# Shaping a minibinder against a Gfa-like protein

Our target is a Gfa-like protein from Alphaproteobacteria.

Target sequence: MPTAEFNVPIEGGCTCGAVRYVSTAAPVWSANCHCHACQAGSGAPFVSAISVPANAITVTGERVEFQRMSESGNGVTTALCARCGTRIHAQSQGNTALLNLFASTLDQPEAFTPISNVYVSEKAHWVTLDPDIPAFEKMPG

Starting binder sequence: GRMTLEELEARFEEKRAKLPPEAFSREAIMVVGAYGTLEAADLLERFFRDNAGEASPETRRKRRRGLREARRFLEARRRRRQ

Predicted structure:
């Protein structure tokens, strides 16, 4: 399988411990996103995330949410720990069946293996992609 | 990859039933690219065709574009590995 195998339940949280999550389902997909909004929002050249069914995840702890409009016209909500600012999850209003969890917040980050690089049309020029991972100009589909 | 094409098709059916059409399209195209064969792309193209009635014209267009991108990647990968 190109997706790394996660042991369910999948757990993670913020740096300070105030926000925790538990997913009772395995990821639908895992990817690196190279869009400018992800770059600016994280301060990194791309973000890594897993996508899980929204109805399979429980998140506890106070979060602050910010909404932006994507280039596709869908609202995107990003949630940060209200105490320490760790980016925890994001969701597109064009796909509310799934919730994206930032891979850097996983208790077991070694289980993360991206199956795709998306928005490579906006990729930072200094980042080199693994040629064996599919790359899409924007989101596929 | 240890999944057979039959298992991959069963996964498409499961995800089609559980996800909105746009989310399913996105996931399926990513999975085909990662599965790594043109045969998987052919399978998904047939699957999309057989289920086209459930998708808007915009979704059908995005499916064709996404599959075209996946096929280009898969063709390039095959050439590198030969």
């Amino acid at each position: 399988m190109p997706t790394a195998e996660f042991n369910v339940p999948i757990e993670g949280g913020c740096t300070c411990g105030a926000v925790r999550y538990v997913s009772t389902a395995a990821p639908v997909w895992s990817a690196n996103c190279h869009c400018h909004a992800c770059q600016a929002g994280s301060g990194a050249p791309f973000v890594s995330a897993i996508s899980v069914p929204a109805n399979a995840i429980t998140v506890t702890g106070e979060r602050v949410e910010f909404q932006r409009m994507s280039e596709s016209g869908n609202g995107v909500t990003t949630a940060l720990c209200a105490r320490c600012g760790t980016r925890i999850h994001a969701q597109s209003q064009g796909n509310t069946a799934l919730l994206n969890l930032f891979a850097s917040t996983l208790d077991q980050p070694e289980a993360f293996t991206p199956i795709s690089n998306v928005y490579v049309s906006e990729k930072a020029h200094w980042v080199t992609l693994d040629p064996d991972i599919p790359a899409f100009e924007k989101m596929p589909g | 990859g240890r999944m057979t094409l039959e298992e991959l098709e069963a996964r498409f059916e499961e995800k089609r039933a559980k996800l909105p059409p746009e989310a399913f399209s996105r996931e399926a195209i990513m999975v085909v690219g990662a599965y790594g064969t043109l045969e998987a792309a052919d399978l998904l193209e047939r699957f999309f065709r057989d289920n086209a009635g459930e998708a808007s014209p915009e979704t059908r267009r995005k499916r064709r574009r996404g599959l075209r991108e996946a096929r280009r990647f898969l063709e390039a990968r095959r050439r590198r590995r030969q």

Every structure and binding outcome we discuss comes from a prediction model, not from measurement.

## Helices 2 and 4 of the binder

Trial 1 puts valine in place of Glu27 and glutamine in place of Phe73. Glu27, on helix 2, rests against the target's Val28 and Trp29; Phe73, on helix 4, covers the target's Asp132, Ile133 and Pro134. The calculation strongly disfavors the pair. Valine keeps the same neighbors, while glutamine leaves Asp132 and Ile133 and hydrogen-bonds to the backbone of target Ala135, perhaps poor compensation for an aromatic ring.

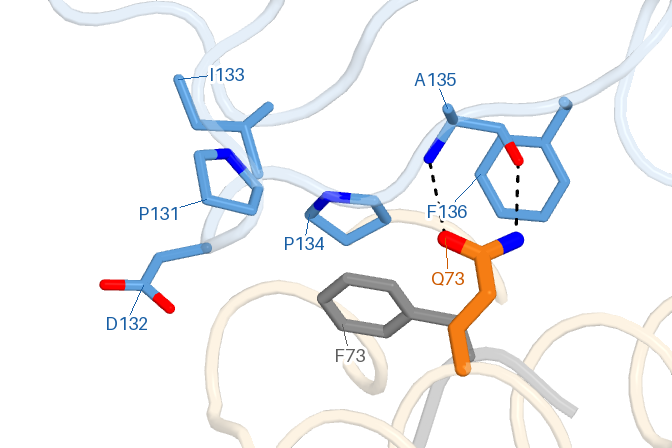
Glutamine in place of Phe73 beside target Pro134 and Ala135, with the old side chain gray, the new orange and target residues blue. These views use one predicted model apiece and draw its polar contacts as dashes; the description keeps to bonds found in a majority of the models.

In trial 2 we have asparagine in place of Met30 and arginine in place of Glu69. Met30 touches target Trp29, Ser116 and Pro140, while Glu69 lies against target Phe136 and Glu137, hydrogen-bonding to the latter's backbone. The predicted loss is large. The model cannot place this binder reliably, so we can only suspect lost hydrophobic packing or a lost bond.

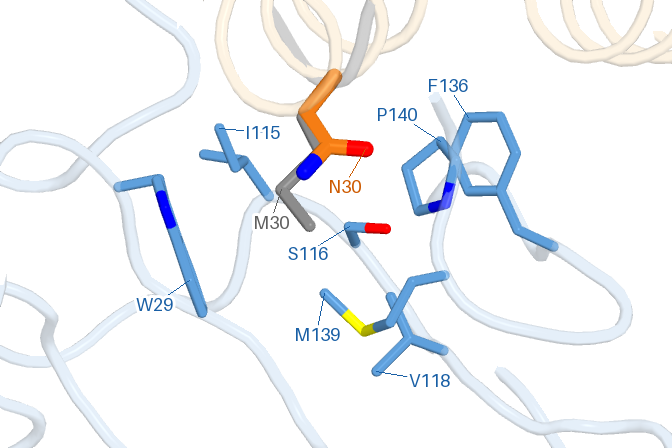
Asparagine in place of Met30, overlaid on the earlier pose, near target Trp29, Ser116 and Pro140.

Trial 3 brings valine in place of that same Glu69, with phenylalanine in place of Ala23, which grazes target Asn95. This is expected to be a much weaker binder. Phenylalanine reaches target Gly94 and Asn95, but valine retains only Phe136. Losing the bond to Glu137 may outweigh any relief from separating two negative charges.

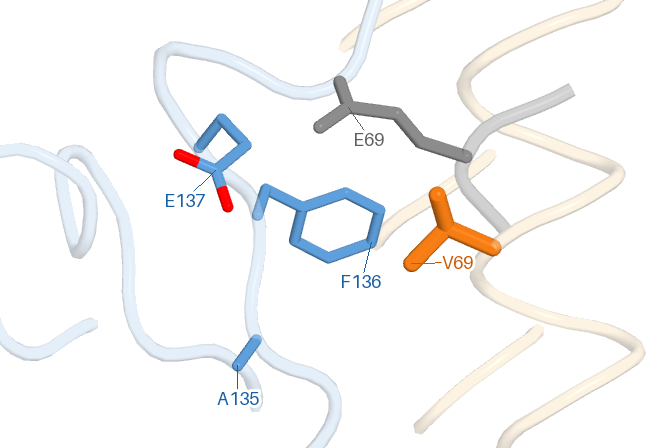
Valine in place of Glu69, beside target Phe136 and Glu137.

Trial 4 has threonine in place of Phe73 and methionine in place of Ile29, which spans target Phe136 and Pro140. By the model, binding becomes far less likely. Methionine lets go of Phe136 and threonine of target Ile133, suggesting that both helices lose useful hydrophobic contact.

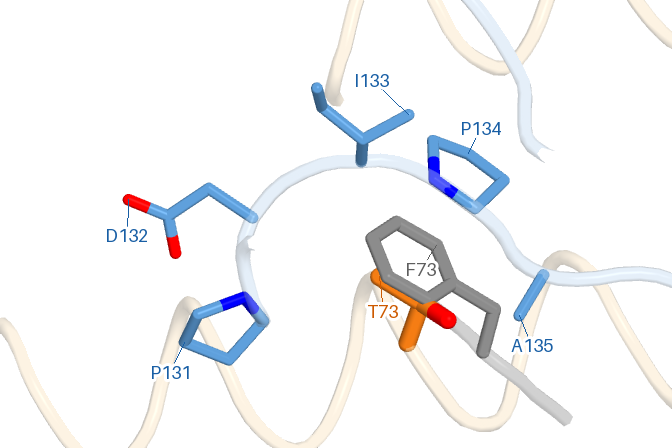
Threonine in place of Phe73, along target Pro131 through Ala135.

For trial 5, take tyrosine in place of Gly33, which skims target Pro134, and glutamine in place of Lys62, which meets target Gly141. The result is heavily disfavored, and the starting design remains our incumbent, the best so far. No dependable complex emerges; possibly a ring cannot fit where glycine sits.

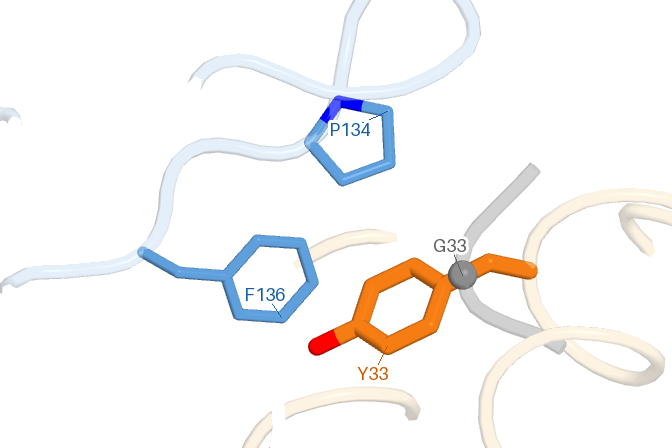
Tyrosine in place of Gly33, near target Pro134 and Phe136.

## The target's Val28 patch and C-terminal loop

Trial 6 puts tyrosine in place of Arg11, a helix 1 residue brushing target Val28, and alanine in place of Glu27, which leans on Val28 and Trp29. We get a predicted gain, and both mutations enter the incumbent. Tyrosine touches target Met1 and hydrogen-bonds to the Val28 backbone, alanine makes only light contact, and binder Arg26 gains a bond to the backbone of target Pro140. The new bonds may help, as may removing a charge from a hydrophobic patch.

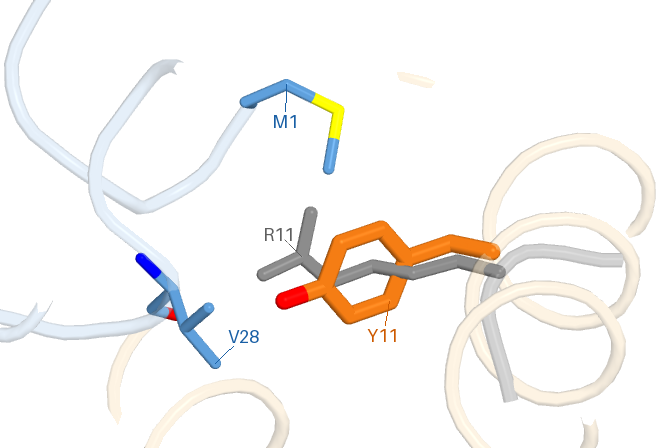
Tyrosine in place of Arg11, with target Met1 and Val28.

Trial 7 combines aspartate in place of Ala23, just within reach of target Asn95 and Leu98, with tryptophan in place of Phe73, over target Asp132 to Pro134. The calculation favors it, and we carry both forward. Aspartate settles against both neighbors and hydrogen-bonds to Asn95, which now also bonds to binder Arg26. Tryptophan offers the same partners a broader ring. Either the polar links or the larger surface could explain the gain.

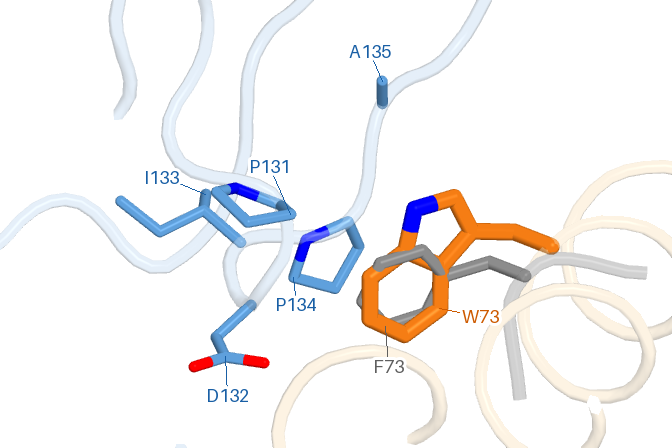
Tryptophan in place of Phe73, against target Asp132, Ile133 and Pro134.

On helix 2, trial 8 tries isoleucine in place of Ala34, which contacts target Ile115, and valine in place of Tyr35, which grazes target Pro2. Predicted affinity is about unchanged, so the incumbent stays. Isoleucine adds target Pro134, while valine finds no lasting partner. Small effects may be cancelling.

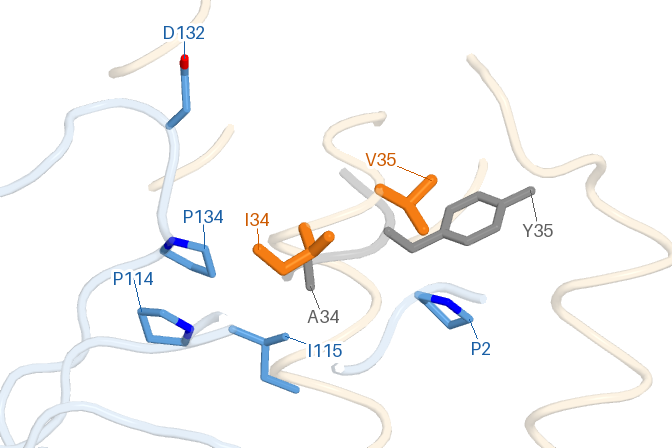
Isoleucine in place of Ala34 and valine in place of Tyr35, near target Pro2, Ile115 and Pro134.

Trial 9 sets valine in place of Glu69 and tyrosine in place of Ala70. Both original residues touch target Phe136, and the glutamate bonds to target Glu137. The pair is expected to reduce affinity sharply, and the binder's placement becomes uncertain. Valine's side chain cannot make that bond, and tyrosine may crowd Phe136.

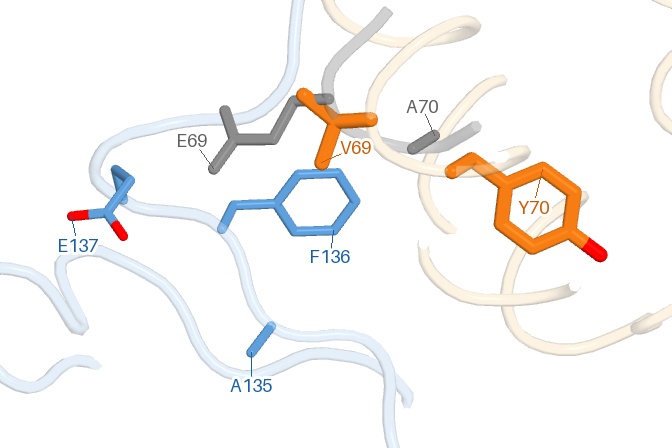
Valine in place of Glu69 and tyrosine in place of Ala70, around target Phe136 and Glu137.

## Binder helix 2 and its surroundings

In trial 10 we see methionine in place of Asp23 and lysine in place of Arg26. Both originals hydrogen-bond to target Asn95, and the arginine also engages target Met139 and Pro140. The calculation finds little difference, and neither is adopted. Their hydrogen bonds disappear, but methionine still lies against target Asn95 and Leu98, and lysine against target Trp29 and Met139. This packing, and a new bond from binder Arg65 to target Gly141, may compensate.

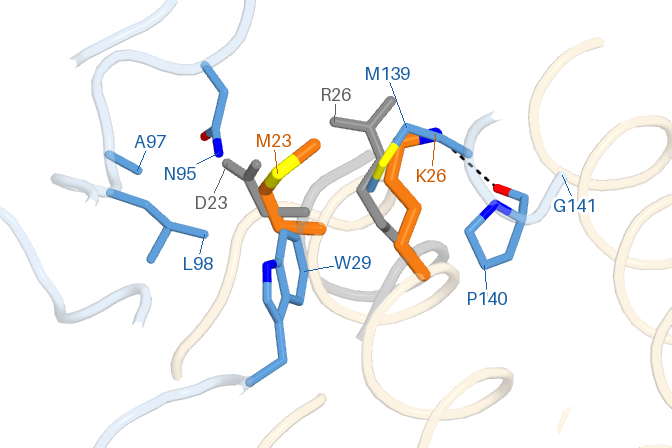
Lysine in place of Arg26 and methionine in place of Asp23, among target Trp29, Asn95, Leu98 and Met139.

Trial 11 changes the binder's loops: glycine in place of Arg2, which has no regular partner, and lysine in place of Leu19, which lightly touches target Val28 and Leu98. A large predicted loss follows. Neither new residue holds on to the target, and elsewhere binder Arg81 loses its salt bridge to target Asp132. The local contacts don't explain so large an effect.

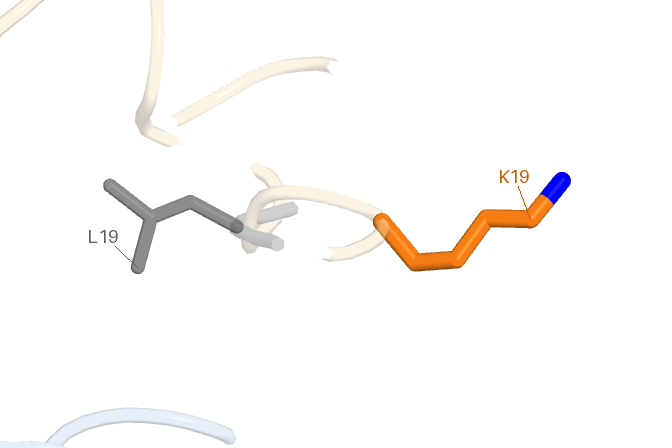
Lysine in place of Leu19, with the old binder overlaid on the new pose and no target residue close enough to draw.

Trial 12 pairs leucine in place of Tyr11 with histidine in place of Gly33. In the incumbent, these positions only brush target Val28 and Pro134, respectively. The variant is far less likely to bind, by the model, which finds no convincing arrangement. Both bulky replacements for Gly33 have now gone this way, suggesting tight space, though neither comes alone.

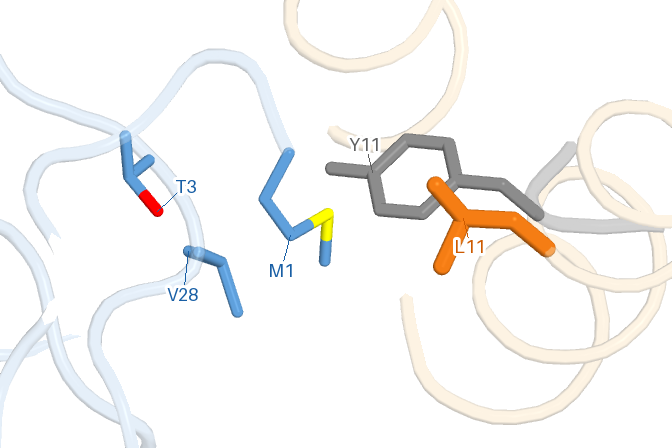
Leucine in place of Tyr11, near target Met1, Thr3 and Val28.

Trial 13 restores two starting residues: glutamate in place of Ala27, beside target Val28 and Trp29, and phenylalanine in place of Trp73, on target Asp132 to Pro134. We should expect a much weaker binder. Glutamate presses on Val28, and phenylalanine keeps tryptophan's partners. Since binder Tyr11 and Asp23 remain, we can infer that Ala27, Trp73 or both matter in their own right.

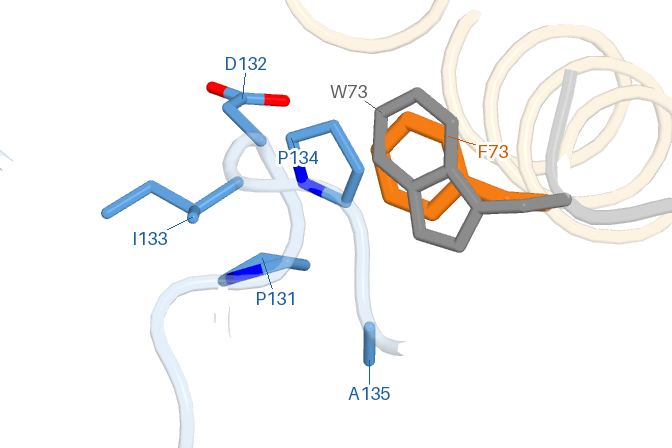
Phenylalanine in place of Trp73, along target Pro131 through Ala135.

Trial 14 again has glutamate in place of Ala27, now with arginine in place of Met30, which nestles among target Trp29, Ile115, Ser116 and Pro140. The calculation strongly disfavors this and gives no trustworthy pose. Two added charges probably suit this largely nonpolar surface poorly, because burying them means stripping away their water.

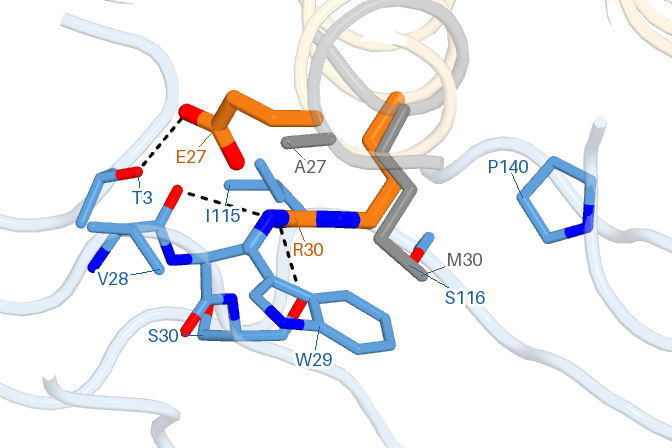
Arginine in place of Met30 and glutamate in place of Ala27, near target Val28, Trp29, Ile115 and Pro140.

Trial 15 puts glutamine in place of both Asp23, the partner of target Asn95 and Leu98, and Lys62, next to target Gly141. The prediction is roughly level, leaving the incumbent in place. Gln23 preserves the hydrogen bond to Asn95 and Gln62 still meets Gly141, so neither charge looks essential. That makes the tyrosine at position 33 the likelier culprit in trial 5.

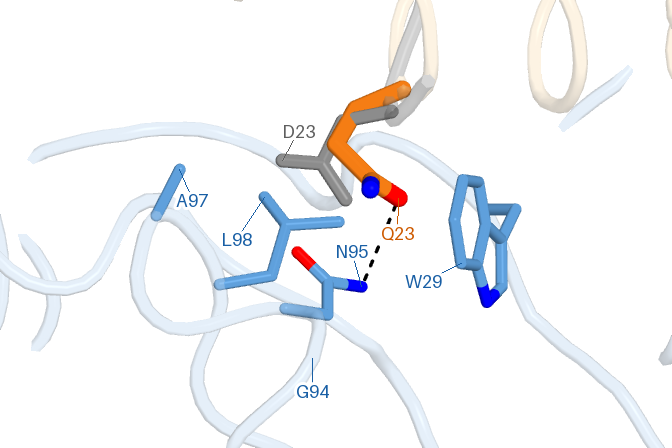
Glutamine in place of Asp23, beside target Asn95 and Leu98.

## The binder's loop before helix 2 and the target's tail

Trial 16 shortens two side chains, with valine in place of Leu19, at the edge of target Val28 and Leu98, and aspartate in place of Glu69, at target Phe136 and Glu137. This is expected to reduce affinity. Valine rests on Val28; aspartate keeps Phe136 but loses the Glu137 backbone bond. With the charge preserved, reach may be what counts at position 69.

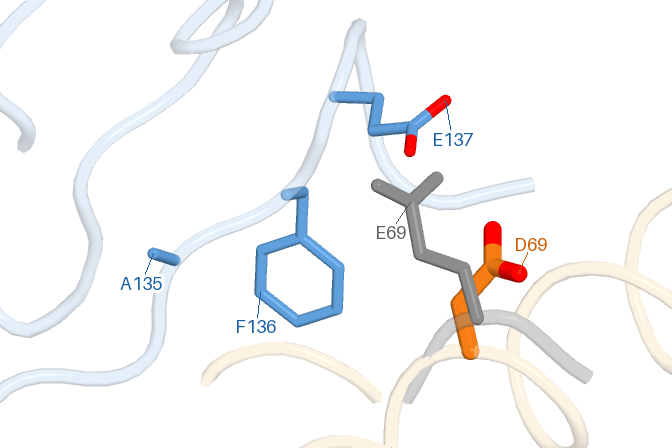
Aspartate in place of Glu69, beside target Phe136 and Glu137.

Trial 17 introduces tryptophan in place of Pro20, which sits on target Ala97, and glycine in place of Arg26, which links target Asn95, Met139 and Pro140. The computed loss is large. Tryptophan makes no stable contact, glycine scarcely reaches the target's tail, and binder Asp23 loses its bond to Asn95. Removing proline might also loosen the loop, and glycine the helix.

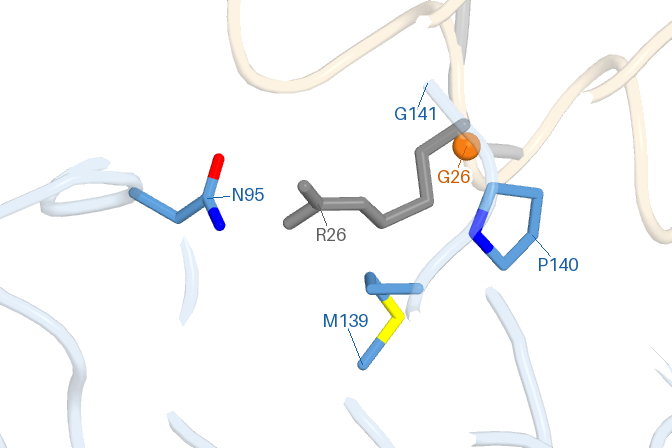
Glycine in place of Arg26, near target Asn95 and Met139 through Gly141.

Trial 18 uses lysine in place of that same Arg26 and lysine in place of Ala34, the neighbor of target Ile115. Predicted binding is much the same, and the incumbent stands. Lys26 gives up arginine's hydrogen bonds but lies along target Trp29 and Met139. Lys34 keeps Ile115, adds target Pro134 and bonds to the backbone of target Asp132, perhaps balancing that loss.

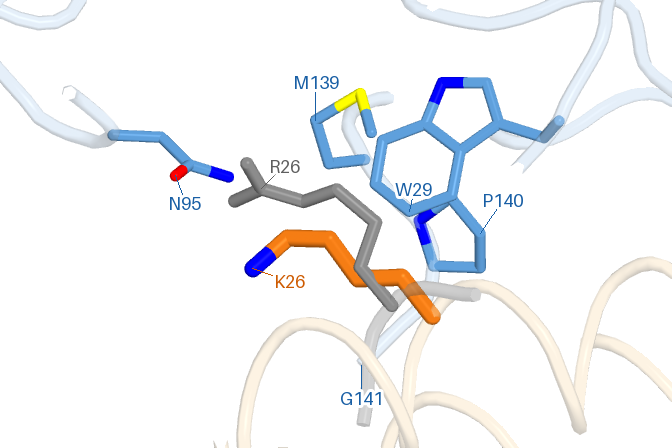
Lysine in place of Arg26, among target Trp29, Asn95 and Met139.

## The whole interface

Our best design by the calculation is therefore the one from trial 7, with tyrosine in place of Arg11, aspartate in place of Ala23, alanine in place of Glu27 and tryptophan in place of Phe73. Its interface is confidently modelled, and it is expected to bind more strongly than the start.

Final binder sequence: GRMTLEELEAYFEEKRAKLPPEDFSRAAIMVVGAYGTLEAADLLERFFRDNAGEASPETRRKRRRGLREARRWLEARRRRRQ

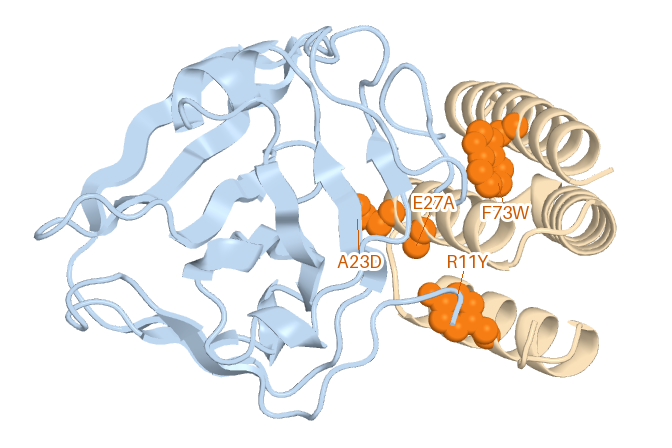
The final complex, with the target pale blue, the binder pale orange and side chains that differ from the start as orange spheres.

So what does this target want? Our mutations all come in pairs, so preferences at single positions are inferences. The predictions favor a hydrophobic center on helix 2, with binder Ile29 and Met30 against target Trp29, Phe136 and Pro140. On helix 4 they favor a broad aromatic at 73, over target Asp132 to Pro134, and glutamate at 69, long enough to reach the target's Glu137 backbone.

Around that center, they favor small, uncharged alanine at binder position 27, a long basic residue at 26, and a side chain at 23 that reaches target Asn95. Tyrosine at 11 accompanies a predicted gain, though its final contact is light, and positions 34, 35 and 62 appear tolerant.

They disfavor designs with bulk at 33, a polar or charged residue at 30, no ring at 73, or the tested changes to the binder's loop at Leu19 and Pro20.